# Substitutions in a minibinder against an Oceanospirillaceae thioesterase

This site on an Oceanospirillaceae thioesterase poses a mixed chemical problem. A strand offers backbone groups that need hydrogen-bond partners, nonpolar side chains lie along it, and charged residues line the neighbouring helix and loops. A binder must displace water from this surface while compensating the polar groups it covers.

Target sequence: MMRSLLLLLARPWRRPMSALSVTRHRFRVMPWDCDLNVHLTNGRYPQWLDLARTEFFLRIGAGPLFVRFGWRSVLASQTLTFVREIKPLAAVDVESRVLHWDKKYFYMEHRFLVDGRLHAKALARIAMLKGGKVRSFGALQQAIARYQQLPGMEQPETPVAPLEVLAKIELLGAKRLAEEEREARHAARPQG

Starting binder: DDDYDDDYKEVNVIVTYDGETFKIKAYIMDDEDEITFWIELKDGETLRVTVRRDGKAKVEVIN

Backbone model:
């Protein structure tokens, strides 16, 4: 009886959100966050993105895995797009969601919203590490489900990659190939 | 105690362009030689920032 009651009482506030949920982290722009042009300084955006991603992982139930089981996330690439400047004292909502994952990376979208309007966005390529080894986002979800005793999340399927994610993958692949071709041509030059 | 040359490397990317400064903490994975970032500015210019594992970095303006 007591054990069952404690489990029932714990469930509502301890249930993690789905890994496909949209999380929101609110920031208030303070005067010291702004540059001399009286706008949120560009250097603050990556810092706020790191905090928003941390919030996302906590909300989906990854906290114990990070703290006790050696999991961490690392940023491998990011495209940051500025649309509108953000004024002092604005309340900025940073929405975060996972768009797609593969065996190595996952892709998160972040939207900076002021009064519902888009002011900036980011598309991040992220890897999960456990003990210095790469693990997929799917593996993270399975680990969450196991440790949090959540039904129905044992073999998560990734969403179909939206065009934005496919374009980023193509850009990263094309850039690597072009650099390899340039280096190959350079190494083939006669030296004398 | 396992020291490999395939460990990841933390980098702190600091880019200053036209009076704007961008600071990004990122990681070069053990099977990658570089990382690439794009910063799309309001005026339509895009900065492509590449940081290589050997310490070389470059910033390119692209359209």
């Amino acid at each position: 009886m007591m054990r069952s009651l404690l489990l029932l009482l714990a469930r509502p506030w301890r249930r993690p959100m789905s890994a496909l949920s949209v999380t929101r982290h609110r920031f208030r722009v303070m005067p010291w966050d702004c540059d001399l042009n009286v706008h949120l300084t560009n250097g603050r955006y990556p810092q706020w993105l790191d905090l928003a991603r941390t919030e996302f992982f906590l909300r989906i139930g990854a906290g114990p895995l990070f703290v006790r089981f050696g999991w961490r996330s690392v940023l491998a690439s990011q495209t940051l797009t500025f649309v509108r400047e953000i004024k002092p004292l604005a309340a900025v909502d940073v929405e975060s969601r996972v768009l797609h994952w593969d065996k190595k990376y996952f892709y998160m979208e972040h939207r900076f919203l002021v009064d519902g309007r888009l002011h900036a966005k980011a598309l991040a390529r992220i890897a999960m590490l456990k003990g210095g080894k790469v693990r997929s986002f799917g593996a993270l979800q399975q680990a969450i489900a196991r440790y949090q005793q959540l039904p129905g999340m044992e073999q998560p399927e990734t969403p179909v990659a939206p065009l934005e994610v496919l374009a980023k993958i193509e850009l990263l692949g094309a850039k690597r190939l072009a650099e390899e071709e340039r280096e190959a041509r350079h190494a083939a030059r006669p030296q004398g | 105690d396992d020291d490999y040359d395939d460990d990841y490397k933390e980098v702190n990317v600091i880019v200053t362009y036209d009076g704007e400064t961008f600071k990004i903490k990122a990681y070069i994975m053990d099977d990658e030689d570089e990382i690439t970032f794009w910063i799309e500015l309001k005026d339509g210019e895009t900065l492509r920032v590449t940081v290589r594992r050997d310490g070389k970095a470059k910033v390119e303006v692209i359209n």

All structures and binding outcomes here are computational predictions, not measurements. Each mutant is made from, and compared with, the best design so far, called the incumbent.

## R48E

Binder Arg48, in strand 4, rests against target Lys175. With glutamate here, predicted affinity increases, and the mutant becomes the incumbent. Glu48 forms a salt bridge with Lys175, so attraction probably replaces repulsion. Elsewhere, binder Asp7 gains contacts with target Lys133 and Val134.

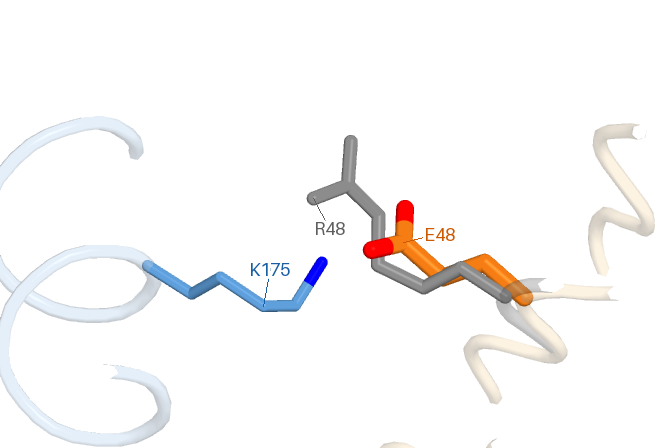
R48E beside target Lys175, with the old side chain in gray, the new one in orange and the target residue in blue. These views use one predicted model apiece and draw its polar contacts as dashes; the text follows the consensus of the predictions, so the two can differ.

## E20Q

In strand 2, binder Glu20 touches target Asn42 and lies near the like charge of target Asp35. Predicted affinity is essentially unchanged, and the incumbent stays. Gln20 removes the charge and hydrogen-bonds to Asn42, which suggests that the repulsion costs little.

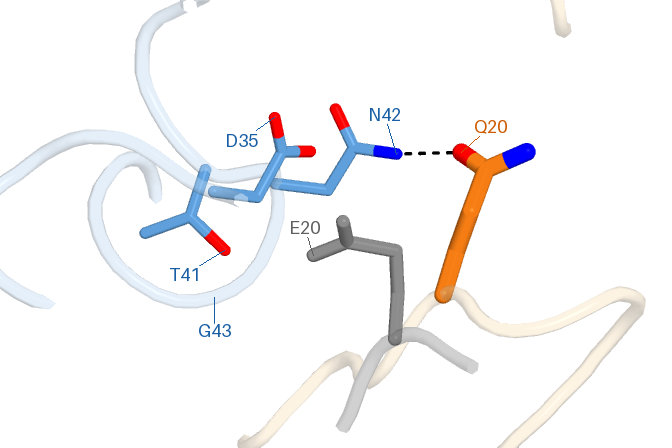
E20Q with target Asp35, Thr41, Asn42 and Gly43.

## I39V

Binder Ile39, in strand 3, leans on target Phe82. The mutant is predicted to bind far worse and is set aside. Val39 still reaches Phe82, but binder Asp7 loses its contacts with target Lys133 and Val134. The smaller side chain may fill this nonpolar space less well.

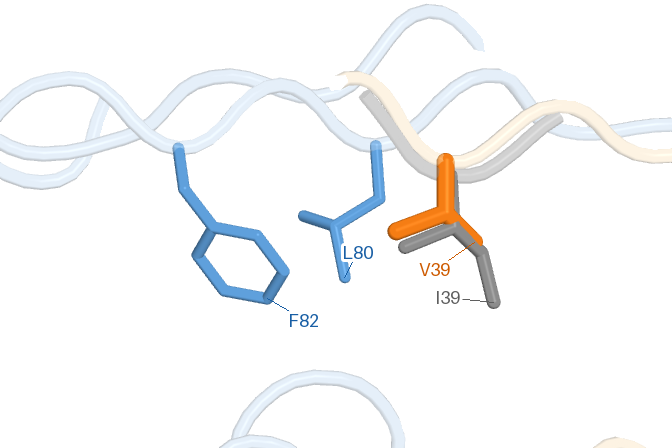
I39V with target Leu80 and Phe82.

## D3M

Asp3 sits in a binder loop and has no lasting contact with the target. Methionine greatly underperforms in silico and is not kept. The mutant cannot be placed reliably on the target, a result that the contacts do not explain.

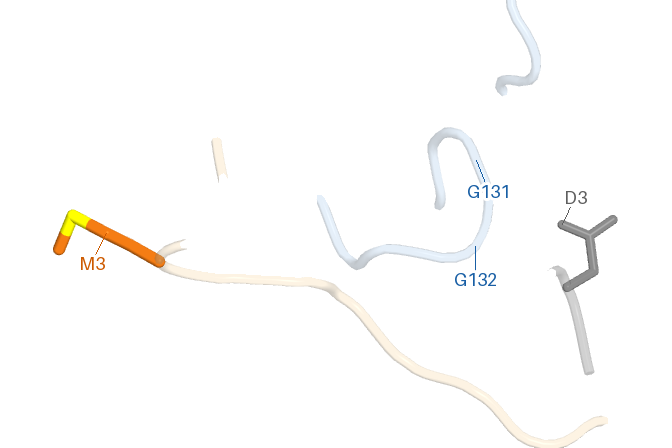
D3M overlaid on the incumbent's pose, near target Gly131 and Gly132.

## Y8R/L41P

Binder Tyr8, in strand 1, hydrogen-bonds to target Arg72 and touches Leu129 and Gly132, while binder Leu41, in strand 3, meets target Phe82. Predicted affinity decreases sharply, so the incumbent stands. No dependable binding mode emerges. Arginine could repel Arg72 and proline could disrupt the strand, but their effects cannot be separated.

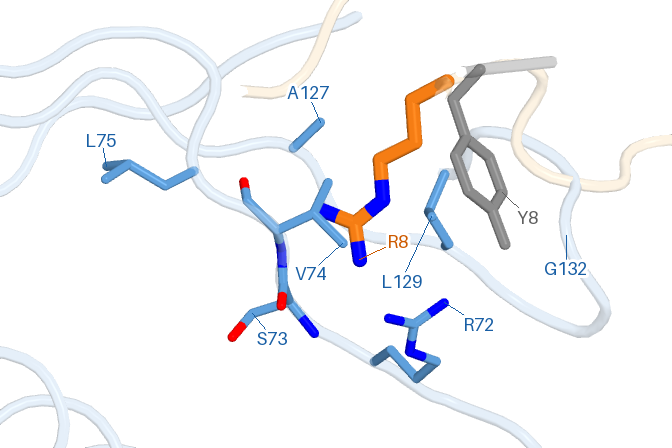
Y8R overlaid on the incumbent's pose, with target residues including Arg72, Leu129 and Gly132.

## E40K/R52S

Binder Glu40, in strand 3, pairs its backbone with target Leu80 and Phe82, touches Thr79 and hydrogen-bonds to Thr81. Binder Arg52, in strand 4, forms salt bridges with target Glu179 and Glu183. The pair is predicted to destabilize the complex severely and is dropped. The mutant's position is uncertain, and lost polar contacts at either site could be responsible.

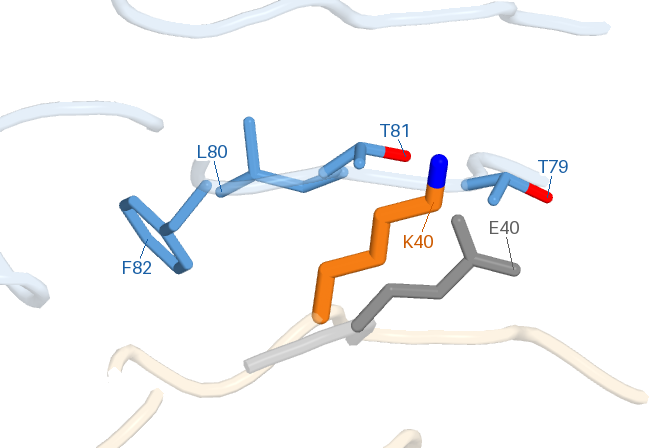
E40K superimposed on the incumbent's pose, with target Thr79, Leu80, Thr81 and Phe82.

## T21L

Binder Thr21, in strand 2, only grazes target Gly43. Leucine brings a large decrease in predicted affinity, and threonine stays. The modelled complex has no well-defined arrangement, which so marginal a contact does not account for.

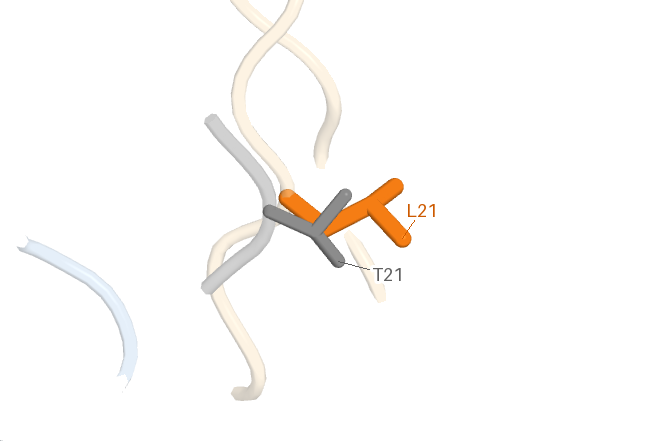
T21L overlaid on the incumbent's pose, with no target residue close enough to draw.

## K25R

Also in strand 2, binder Lys25 brushes target Leu75. The mutant is predicted to bind about as well as the incumbent and does not replace it. Arg25 is just as peripheral, although binder Glu48 gains packing against target Lys175. Conserving the charge at a fringe position probably changes little.

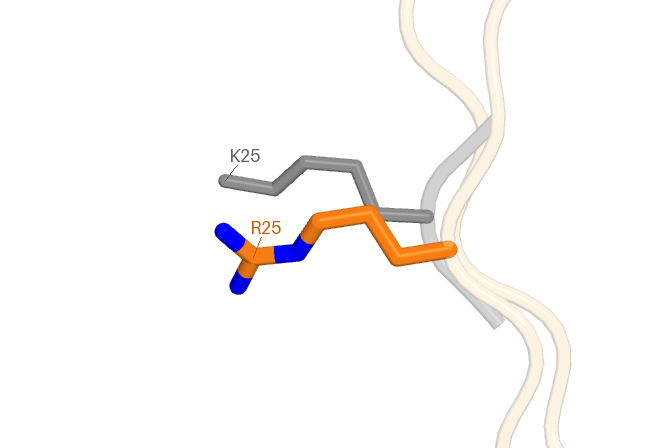
K25R, with no target residue near enough to show.

## Y27W

Binder Tyr27, in strand 2, hydrogen-bonds to target Arg72, lies against Val74 and pairs its backbone with Leu75. Tryptophan is predicted to bind much worse and is discarded. It keeps the Val74 and Leu75 contacts but loses the bond to Arg72, and binder Asp7 releases target Lys133 and Val134. The tyrosine hydroxyl may matter, or the larger ring may fit poorly.

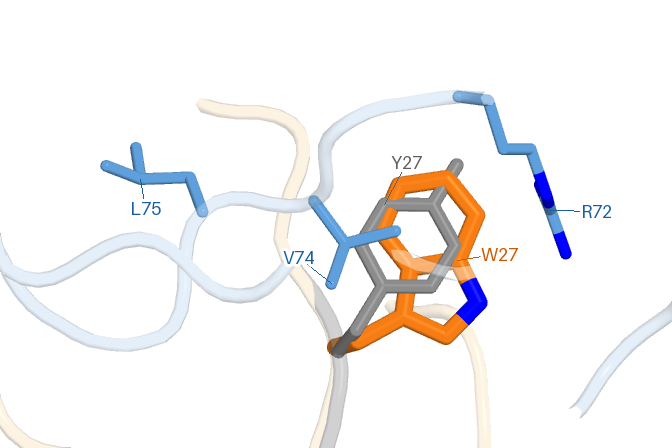
Y27W with target Arg72, Val74 and Leu75.

## Y8F/E32I

Binder Tyr8 hydrogen-bonds to target Arg72, and binder Glu32, in a loop, forms a salt bridge with target Arg176. This mutant underperforms in silico by a wide margin and is not carried forward. It has no reliable docked arrangement. Each substitution removes a polar partner of a target arginine, so either or both may contribute.

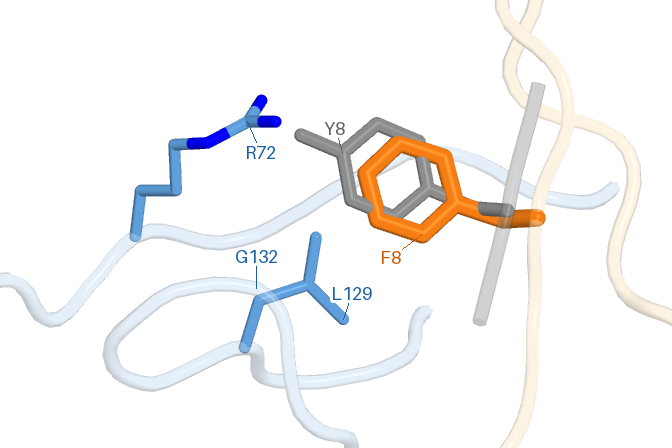
Y8F with target Arg72, Leu129 and Gly132.

## I39F/L41F

Binder Ile39 and Leu41 project from the same face of strand 3 onto target Phe82. Together, the substitutions are predicted to stabilize the complex, and both join R48E in the incumbent. The two rings touch Phe82, and Phe39 also reaches target Leu80. Binder Phe22 and Lys42 give up their contacts with Phe82, and Phe22 now meets target Gly43. Larger aromatic side chains plausibly cover the nonpolar patch more fully, though neither can be credited alone.

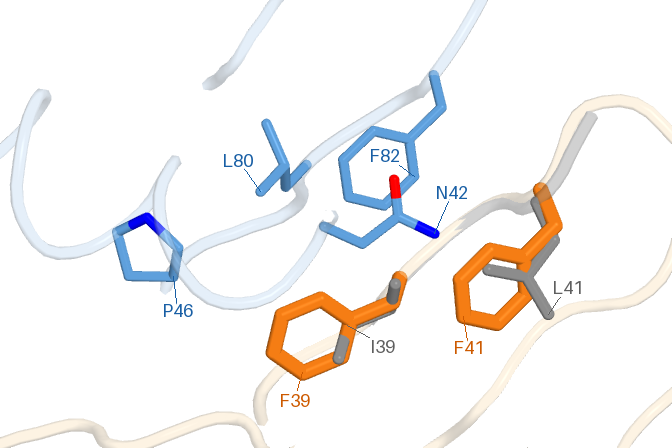
I39F/L41F with target Asn42, Pro46, Leu80 and Phe82.

## F37K

Binder Phe37, in strand 3, lies across target Leu75, Ser77 and Gln78. Predicted affinity decreases steeply with lysine, so phenylalanine is retained. No convincing complex is obtained, probably because a flexible, charged chain is a poor replacement for a ring that packs along the target strand.

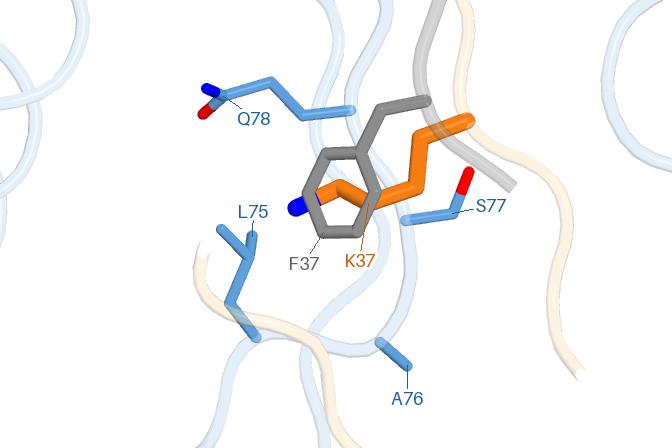
F37K overlaid on the incumbent's pose, with target Leu75, Ala76, Ser77 and Gln78.

## F22N/D31Q

Binder Phe22, in strand 2, covers target Asn42 and Gly43. Binder Asp31, in a loop, makes a salt bridge with target Lys104 and a backbone hydrogen bond to Arg176. The mutant is predicted to bind far worse, leaving the incumbent in place. Its orientation on the target is unresolved, perhaps through loss of the ring, the charge or both.

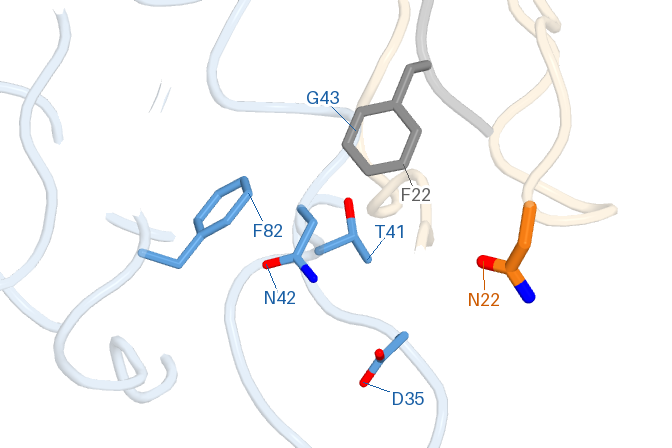
F22N superimposed on the incumbent's pose, with target residues including Asn42, Gly43 and Phe82.

## I35V

Binder Ile35, in strand 3, contacts target Ala76. Valine outperforms it in silico and enters the incumbent. Val35 keeps that contact and binder Phe37 now also reaches Ala76, although binder Glu34 loses its salt bridge with target Lys175. Trimming the side chain may let the neighbouring ring settle closer.

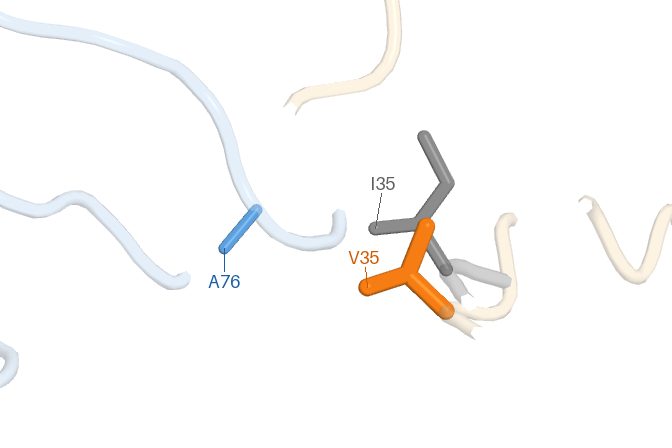
I35V beside target Ala76.

## D6Y/T36P

Binder Asp6, in a loop, skims target Gly132 and Lys133. Binder Thr36, in strand 3, touches target Lys175 and makes a backbone hydrogen bond to Ser77. Predicted affinity holds about level, and neither substitution is adopted. Tyr6 meets target Lys104 and Val134, while Pro36 keeps the Ser77 bond and touches target Leu172. Losses may offset these gains, as binder Val35 leaves target Ala76 and binder Thr50 no longer hydrogen-bonds to Lys175.

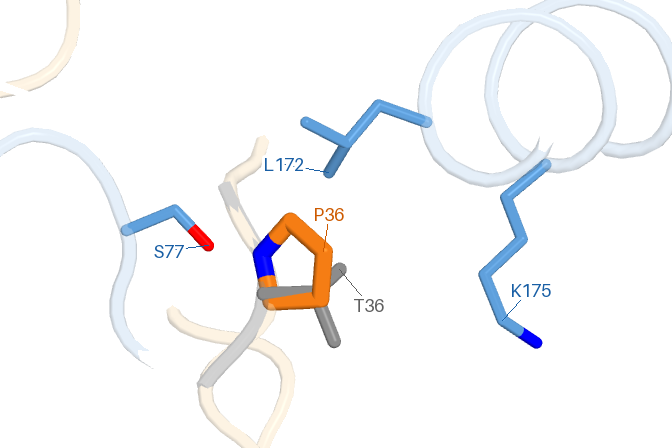
T36P with target Ser77, Leu172 and Lys175.

## F41Q

Binder Phe41, in strand 3, sits against target Phe82. Glutamine is predicted to destabilize the complex and is not kept. Gln41 makes only glancing contact with target Asn42 and Phe82. The lost nonpolar packing apparently outweighs a restored salt bridge between binder Glu34 and target Lys175.

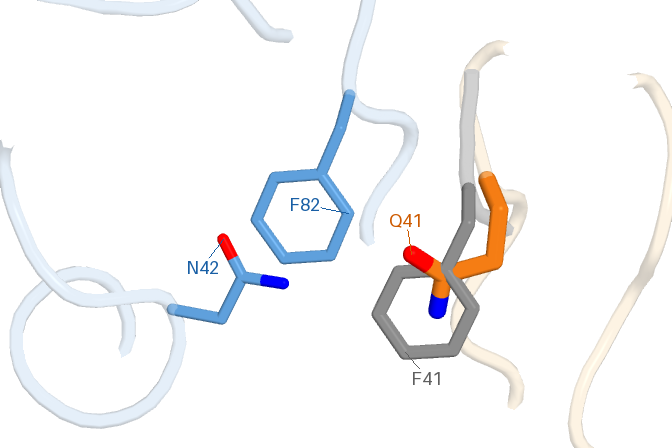
F41Q with target Asn42 and Phe82.

## R48E/I39F/L41F/I35V

The best design overall carries these four substitutions. It is predicted to bind far better than the starting binder, and its interface is modelled with confidence.

Final binder: DDDYDDDYKEVNVIVTYDGETFKIKAYIMDDEDEVTFWFEFKDGETLEVTVRRDGKAKVEVIN

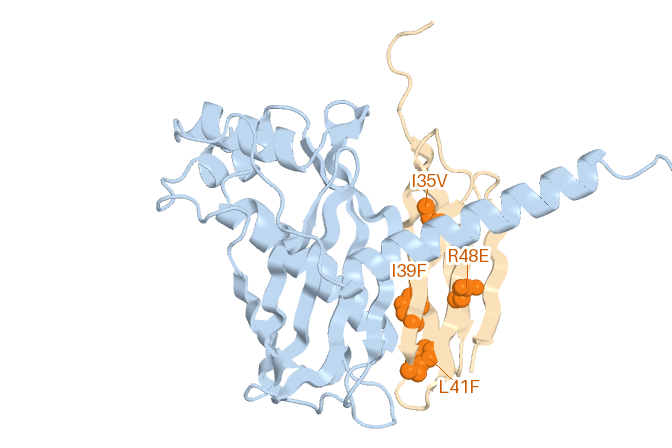
The whole final complex, with the target in pale blue, the binder in pale orange and the side chains that differ from the start as orange spheres.

The predictions favor a binder that pairs backbone to backbone with the target, joining binder Tyr27, Trp38 and Glu40 to target Leu75, Gln78, Leu80 and Phe82. Nonpolar side chains build on this pairing: phenylalanine at binder position 37, phenylalanines together at 39 and 41 over target Phe82, and the smaller valine at binder position 35 opposite target Ala76. Binder Trp38 also reaches target Leu171 and Leu172, but is never varied.

Around this core, the predictions favor polar partners for the target's basic residues, most clearly binder Glu48 for target Lys175 and binder Tyr27 for target Arg72. Binder Tyr8, Phe22, Asp31, Glu32, Glu40 and Arg52 appear worth keeping, though the evidence comes only from double mutants. Changes to avoid in the binder include lysine at 37, a shorter side chain at 39, a polar one at 41, tryptophan at 27 and arginine at 48. Sparse contact does not make a position safe to change, since D3M and T21L both sharply decrease predicted affinity.